# Shaping a nanobody against an OmpA family protein

A lone phenylalanine stands out on this OmpA family protein's binding site, near the start of a helix rich in charged residues and flanked by loops. The binder is a nanobody (VHH). All structures and effects described here are computed, not measured.

Target sequence: MHRRTLSLLALLPLLGACANLNRDPAAEPVRVVFFNEDSDTLDAPARAVVQSAAEAAARFSNVRVNVFGYAGPVGGAAFNRALSEERARHVSELLRQYGVPAERVFILGRGEVPFDMAPVESRRVEIRLATP

Starting nanobody: QVQLQESGGGLVQPGGSLRLSCAASGFTFSTSIMSWVRQAPGEGREWVSSIFSRGGTTYYADSVKGRFTIARDNVKNTLYLLMDSLKSDDTAVYYCARFNVKTDTLSSWGQGTQVTVSS

Co-folded model of the target and the binder:
């Protein structure tokens, strides 16, 4: 038949590296988004991470995109919950701008007690893909 | 360099209303997360409300939800707290504060304005 039949399969080498990951959203790496020190805005590197998550989500026909916001322990429980929720909301709005349907995006504010890593890392959002 | 100046406090009867203002200078107000914090006599400071720069999203402590409204005017660099249905438990010095995202702390404070709710 076509002597380039192997070449048609070879036209998928870029896809072969990701084939196993596309079948299970939970196997996608957790993506971490950090906020700028002076505002609640995202810089270009942070936006690229969110875009990567949106592109990964687009590879699944049925996917839940969980957005976990975090805050450091310093501000008090009620404020840290509000801050963590707003961080997650910001990222979820950007996910929607990058084409993730709103019904697939779930905001989860983790509040004042994040993972106890360096203080600077507590001001973050995690994006985790999962099955619905 | 950062200056925050509260005003609008006073004596009011239960059920009354007040509007607090906070004039801000020395930083970019429009991109800052701004908050109100209060301190009653003999108590620690209690977070009251915050307004975020993006989209103007607002958050409230449970004790004030439905009664207080935080607002900002980015042209005048002014933060507001509209307080309705005031109770004796709202008696406190109210502070305007700027949030530092890098340290996750309320890093700059005004001198406060006294609110007293008494019959």
């Amino acid at each position: 038949m076509h002597r380039r039949t192997l070449s048609l399969l070879a036209l998928l080498p870029l896809l072969g590296a990701c084939a196993n990951l596309n079948r299970d959203p939970a196997a996608e790496p957790v993506r971490v988004v950090f906020f700028n020190e002076d505002s609640d805005t995202l810089d270009a590197p942070a936006r690229a991470v969110v875009q990567s998550a949106a592109e990964a989500a687009a590879r699944f026909s049925n996917v839940r995109v969980n957005v976990f916001g975090y805050a450091g322990p310093v501000g008090g429980a009620a404020f840290n919950r509000a801050l963590s929720e707003e961080r997650a909301r910001h990222v979820s709005e950007l996910l929607r701008q990058y084409g993730v349907p709103a019904e697939r995006v779930f905001i989860l504010g983790r509040g004042e007690v994040p993972f106890d890593m360096a203080p600077v890392e507590s001001r973050r959002v995690e994006i985790r893909l999962a099955t619905p | 360099q950062v200056q925050l100046q509260e005003s609008g406090g006073g004596l009011v009867q239960p059920g009354g209303s007040l509007r607090l203002s906070c004039a801000a200078s020395g930083f970019t107000f429009s991109t800052s997360i701004m908050s109100w914090v209060r301190q009653a006599p003999g108590e620690g400071r209690e977070w009251v409300s915050s307004i975020f720069s993006r989209g103007g999203t607002t958050y409230y402590a449970d004790s004030v939800k439905g009664r207080f409204t935080i607002a900002r005017d980015n042209v005048k660099n002014t933060l507001y707290l509209l307080m309705d249905s005031l109770k004796s438990d709202d008696t406190a010095v109210y502070y305007c504060a700027r949030f530092n995202v890098k340290t996750d702390t309320l890093s700059s404070w005004g001198q406060g304005t006294q609110v007293t709710v008494s019959s």

Numbering runs sequentially along each chain, not by an antibody scheme. Each round mutates the parent sequence, meaning the best design so far.

## Round 1

Q: What do S50D and R54G mean for binding?

A: Predicted binding is greatly reduced. In the binder's CDR2, Ser50 grazes target Phe79, while Arg54 rests on target His90 and forms a salt bridge with Glu93. The variant cannot be placed reliably. Removing a positive charge and adding a negative one may suit this acidic site poorly.

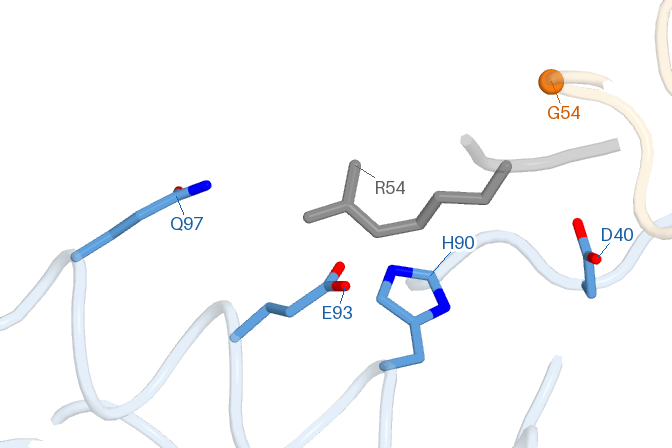
R54G overlaid on the parent's pose, with the old side chain gray, the new residue orange and target Asp40, His90 and Glu93 blue. In every panel, a dashed line is a polar contact in that particular model; the text counts only contacts that most of the models share.

## Round 2

Q: Do S35R and F52R strengthen the binder's hold?

A: No, modelled binding gets much weaker. Binder Ser35, in CDR1, brushes target Phe79, and binder Phe52, in CDR2, lies against target Asp40, Leu83 and Glu86. No dependable complex emerges, perhaps because long, charged arginines fit badly beside the target's hydrophobic residues.

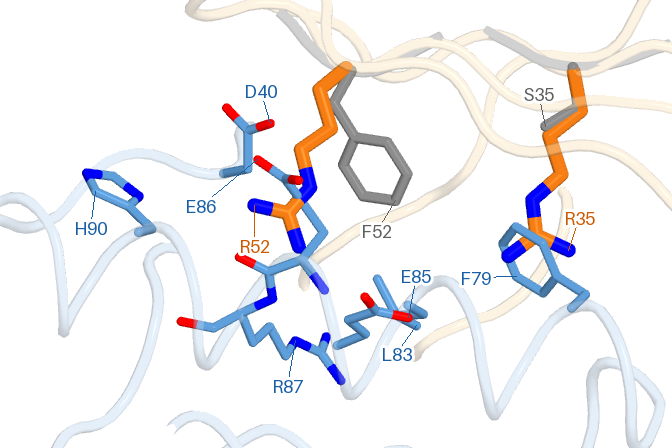
F52R and S35R overlaid on the parent's pose, near target Asp40, Phe79, Leu83 and Glu86.

## Round 3

Q: Do F52H and D104Y cost anything in binding?

A: Yes, a large loss is predicted. Binder Asp104, in CDR3, hydrogen-bonds to the backbone of target Gly72 and pairs with Arg87. Tyrosine cannot keep that salt bridge, and histidine is more polar than binder Phe52. Either could matter, but the variant's contacts are uncertain.

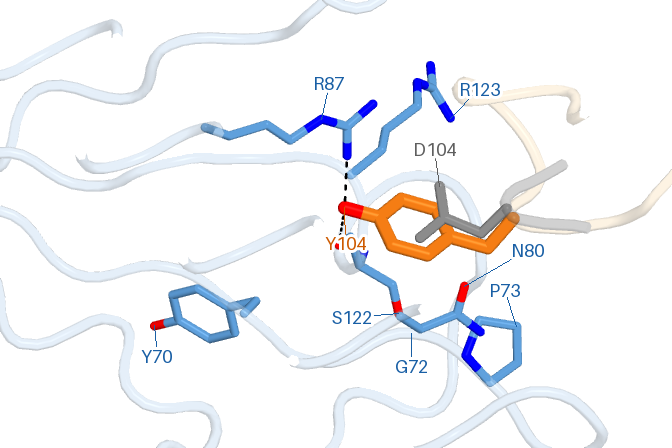
D104Y with target Gly72, Arg87, Ser122 and Arg123.

## Round 4

Q: With K102H and D104F, does the nanobody bind less or more avidly than the parent sequence?

A: Far less avidly, by prediction. The binder's CDR3 has Lys102 paired with target Glu37 and Asp104 paired with target Arg87. The variant finds no convincing position, plausibly because two largely neutral rings replace the charges behind those salt bridges.

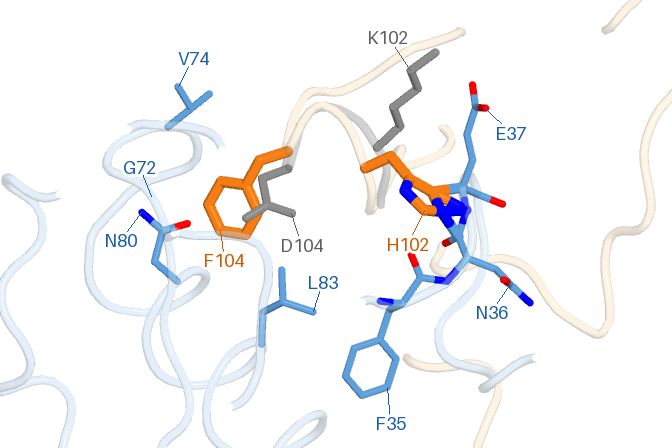
D104F and K102H with target Glu37, Gly72, Val74 and Leu83.

## Round 5

Q: How do N100Y and D104Y affect binding?

A: Computed binding is reduced. Binder Asn100 only skims target Glu37, so it has little direct contact to lose. Giving up the charge that binder Asp104 offers target Arg87 is a possible cause, although the new arrangement is unresolved.

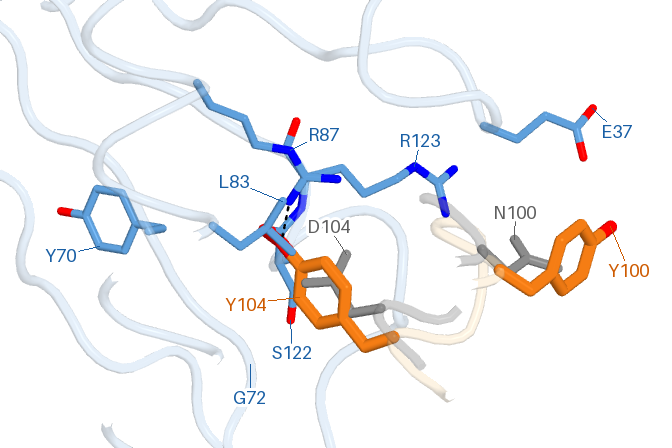
D104Y and N100Y with target Glu37, Gly72 and Arg87.

## Round 6

Q: Do I33H and K102Y tighten the grip on the target?

A: No, the predicted grip weakens. Binder Ile33, in CDR1, leans on target Asp40, and binder Lys102 holds target Glu37 through both backbone and charge. The lost charge or the added rings may disturb this acidic target loop, but the modelled complex is too uncertain to tell.

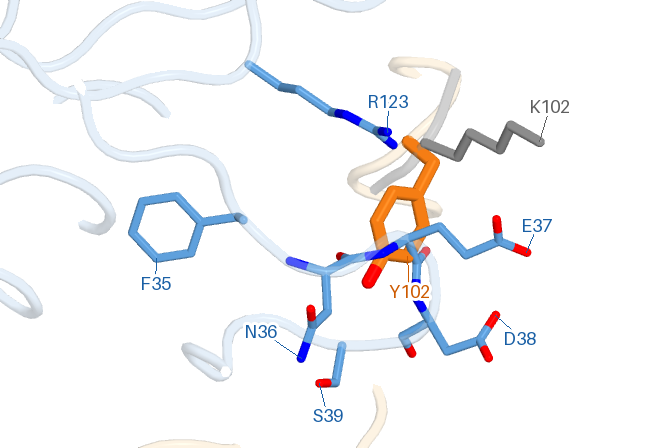
K102Y overlaid on the parent's pose, near target Glu37, Asp38 and Arg123.

## Round 7

Q: Is there a binding cost to F52K and R54Y?

A: Yes, the expected cost is heavy. Binder Phe52 covers target Leu83, and binder Arg54 reaches target His90 and Glu93. A flexible, charged lysine is probably a poor substitute for the flat ring. With no trustworthy placement, the tyrosine's part cannot be judged.

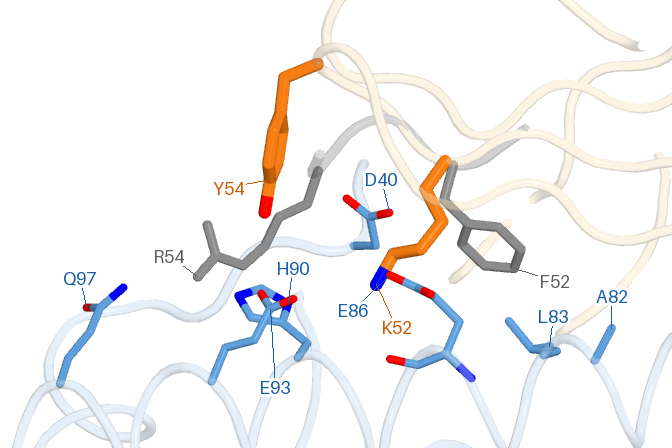
F52K and R54Y overlaid on the parent's pose, near target Leu83, Glu86, His90 and Glu93.

## Round 8

Q: Does the F52T and K102R variant bind less or more avidly?

A: Much less avidly, as modelled. Arginine preserves the positive charge facing target Glu37, whereas threonine is too short to fill the space of binder Phe52 against target Leu83. That makes the missing ring the likelier cause, though the variant's contacts are unknown.

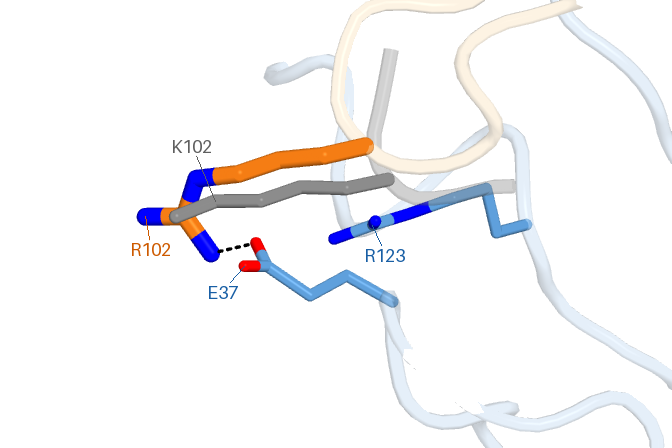
K102R with target Glu37 and Arg123.

## Round 9

Q: What is the binding consequence of F52K and F99M?

A: Predicted binding falls sharply. Binder Phe99, in CDR3, sits against target Phe79 and Leu83, and binder Phe52 shares that leucine. Replacing both rings may dismantle the hydrophobic centre of the interface, and the variant has no well-defined position.

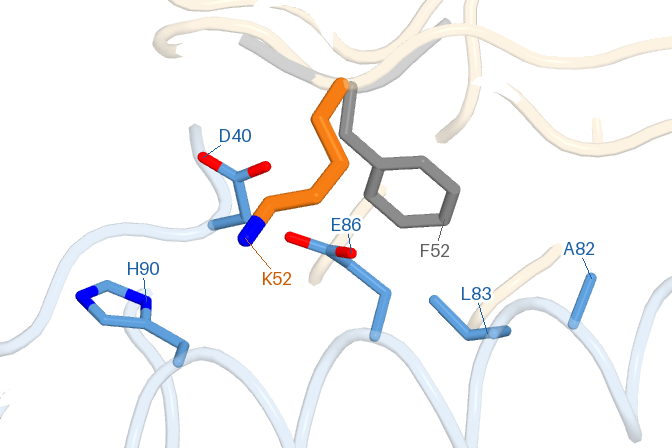
F52K overlaid on the parent's pose, near target Asp40, Leu83 and Glu86.

## Round 10

Q: Do Y59D and N100M strengthen binding?

A: No, it is expected to weaken. Binder Tyr59, in CDR2, lies along target Ala82, Glu85 and Glu86 and hydrogen-bonds to the last, while binder Asn100 hardly meets the target. The new geometry is unclear, but an aspartate would probably lose packing and be repelled by those glutamates.

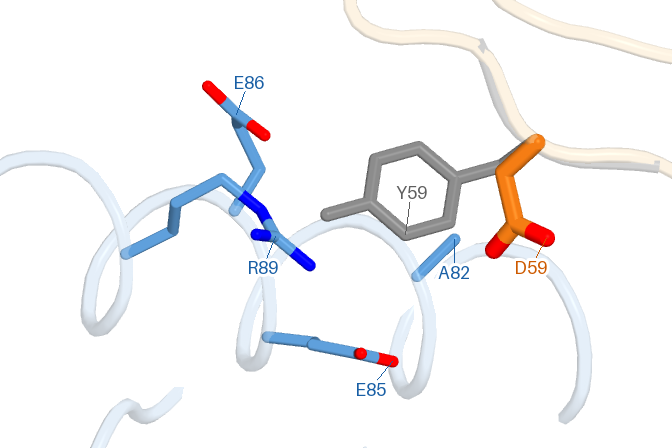
Y59D overlaid on the parent's pose, near target Ala82, Glu85, Glu86 and Arg89.

## Round 11

Q: Do Y59D and V101H give up any binding?

A: Yes, some computed binding is lost. Binder Val101, in CDR3, touches target Glu37 and Ser39, and its backbone hydrogen-bonds to target Arg123. Histidine may crowd that spot, while Y59D again brings acid toward the target's glutamates. No reliable structure confirms either idea.

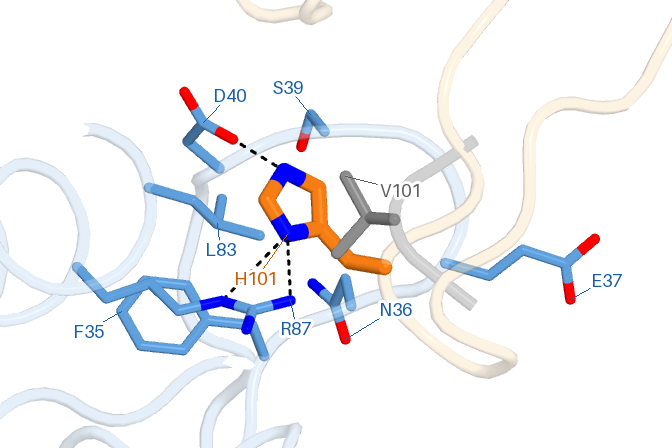
V101H with target Glu37, Ser39 and Asp40.

## Round 12

Q: Is binding less or more avid with F99W and D104E?

A: Less avid, according to the prediction. Tryptophan may be too bulky where binder Phe99 meets target Phe79 and Leu83. Glutamate keeps the charge facing target Arg87 but lengthens the side chain. The variant's placement is doubtful, and the two effects cannot be separated.

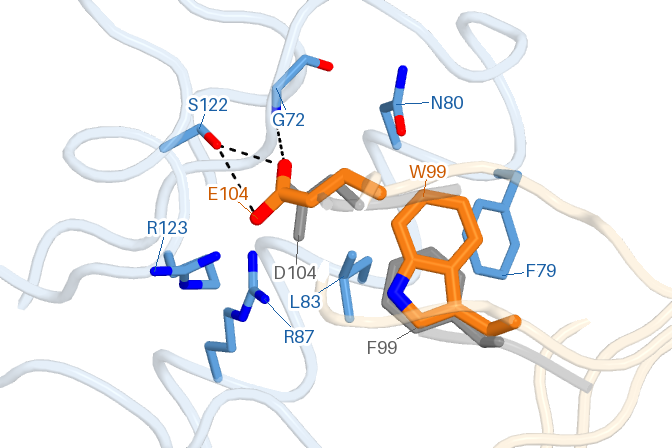
D104E and F99W with target Gly72, Phe79, Leu83 and Arg87.

## Round 13

Q: What do R54Y and D104E do to binding?

A: Predicted binding is enhanced, and this variant becomes the parent sequence. Binder Tyr54 gives up arginine's salt bridge and lies against target His90 and Glu93. Binder Glu104 keeps the bonds to target Gly72 and Arg87, and also hydrogen-bonds to Ser122 and touches Arg123. Binder Val101 loses its backbone bond to that same Arg123.

The longer acid and the ring's packing may both help. Each appeared earlier in a losing pair, which suggests that their partners, F52K and F99W, were the problem.

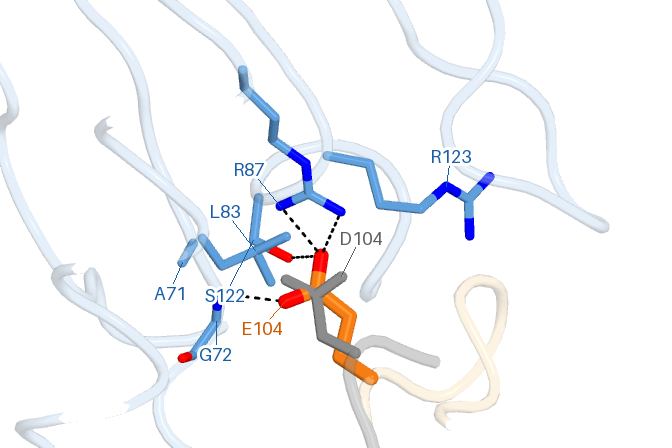
D104E with target Gly72, Arg87, Ser122 and Arg123.

## Round 14

Q: Do V101G and T105A strengthen the hold on the target?

A: Yes, modelled binding strengthens greatly, and both join the parent sequence. Binder Val101 rests on target Glu37, Asp38 and Ser39, whereas glycine makes a backbone hydrogen bond to Asp38. Binder Thr105 presses on target Val74, which alanine only brushes. Binder Ile33 gains contact with target Ser39, and binder Lys102 loses its backbone bond to target Glu37.

Smaller residues may let CDR3 settle more comfortably, but the contacts alone do not explain so large a gain.

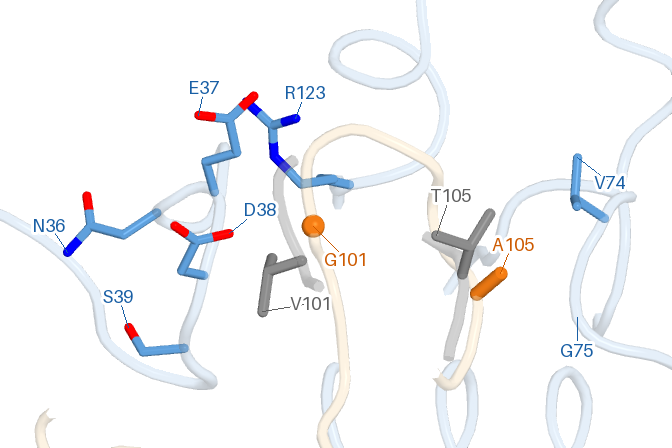
V101G and T105A with target Glu37, Asp38, Ser39, Val74 and Gly75.

## Round 15

Q: Do Y54R and K102E cost any binding?

A: Yes, the predicted loss is large. Binder Glu102 still touches target Glu37, as lysine does, but sets like charges together. Binder Arg54 trades tyrosine's packing on target Glu93 for salt bridges with Glu86 and Glu93, while coming close to the target's positive Arg89. Repulsion at either position may outweigh the new bridges.

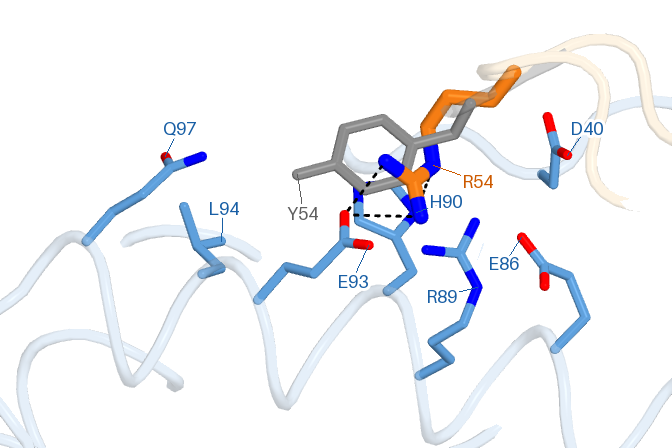
Y54R with target Glu86, Arg89, His90 and Glu93.

## Round 16

Q: With S53P and Y54R, does the nanobody bind less or more avidly?

A: Less avidly, as computed. Binder Ser53, in CDR2, hydrogen-bonds to target Asp40 through backbone and side chain. Proline can donate neither bond, and binder Ile33 and Phe52 also lose their packing there. Binder Arg54 again forms salt bridges but approaches target Arg89, so both mutations may contribute.

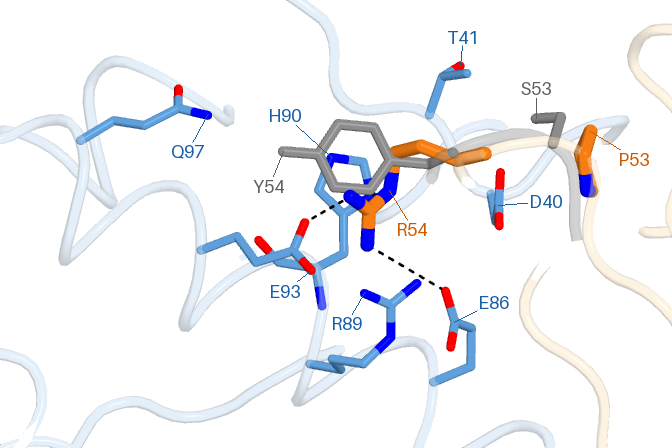
Y54R and S53P with target Asp40, Glu86, Arg89 and Glu93.

## Round 17

Q: How does binding respond to T31S and S50N?

A: Predicted binding is reduced. Binder position 31, in CDR1, skims target Asp38, Ser39 and Asp40 with either side chain. Binder Asn50 meets target Phe79 more fully than serine does, but contacts elsewhere shift: binder Ile33 and Thr57 lose packing, and binder Gly101 bonds to target Arg123 instead of Asp38. The larger residue may nudge the interface out of place.

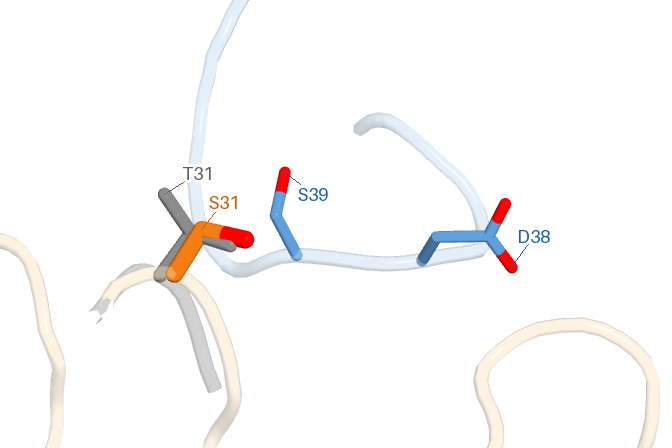
T31S with target Asp38 and Ser39.

## Round 18

Q: Do Y54S and Y59N make the binder hold more firmly?

A: No, the expected hold is far weaker. Binder Tyr54 lies on target His90 and Glu93, while serine makes no lasting contact. Binder Asn59 retains target Ala82 but loses tyrosine's contacts with Glu85 and Glu86. Both replacements seem too short to cover the helix.

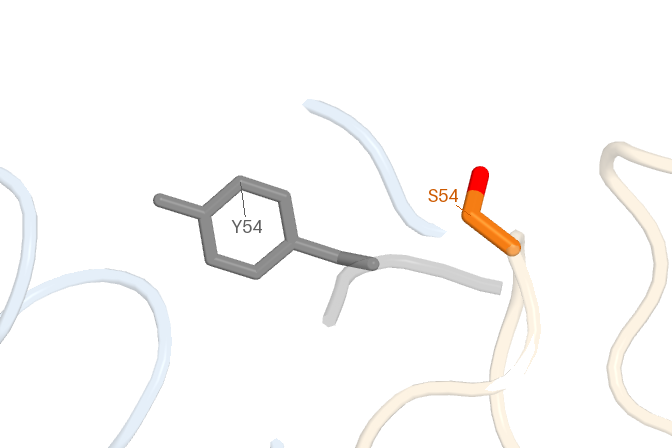
Y54S, with the parent binder overlaid on the new pose and no target residue near enough to draw.

## What this target wants from a binder

The best design comes from round 14 and carries R54Y, V101G, D104E and T105A. Its interface is modelled with confidence, and its predicted binding is far better than the starting nanobody's.

Final sequence: QVQLQESGGGLVQPGGSLRLSCAASGFTFSTSIMSWVRQAPGEGREWVSSIFSYGGTTYYADSVKGRFTIARDNVKNTLYLLMDSLKSDDTAVYYCARFNGKTEALSSWGQGTQVTVSS

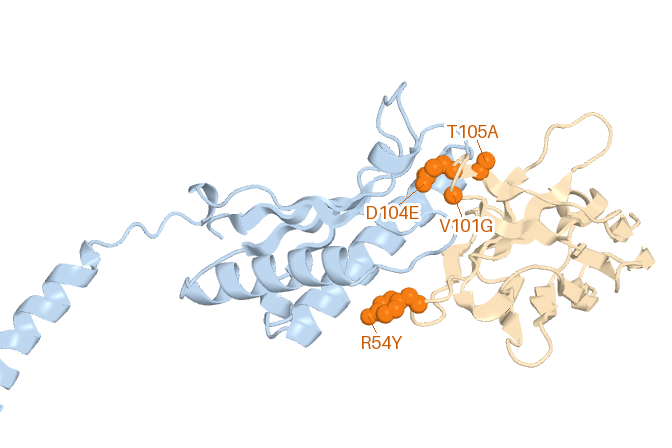
The whole final complex, with the target pale blue, the binder pale orange and the side chains that differ from the start as orange spheres.

Because the mutations come in pairs, preferences at single positions are inferences. Along the target helix, the predictions favor aromatic side chains: the binder's framework Trp47 and CDR3 Phe99 around target Phe79, binder Phe52 on target Leu83, binder Tyr59 on target Glu86, and binder Tyr54 on target His90 and Glu93. Every variant lacking Phe52 fares far worse.

Toward the target loops, they favor binder Ser53 as a hydrogen-bond donor to target Asp40, binder Lys102 beside target Glu37, and binder Glu104 reaching target Gly72, Arg87 and Ser122, with small residues at binder positions 101 and 105.

On the binder, the predictions argue against shrinking the aromatic residues, placing acids at 59 or 102, putting a ring at 104 or proline at 53, and adding bulk at 35, 50 or 99, next to target Phe79.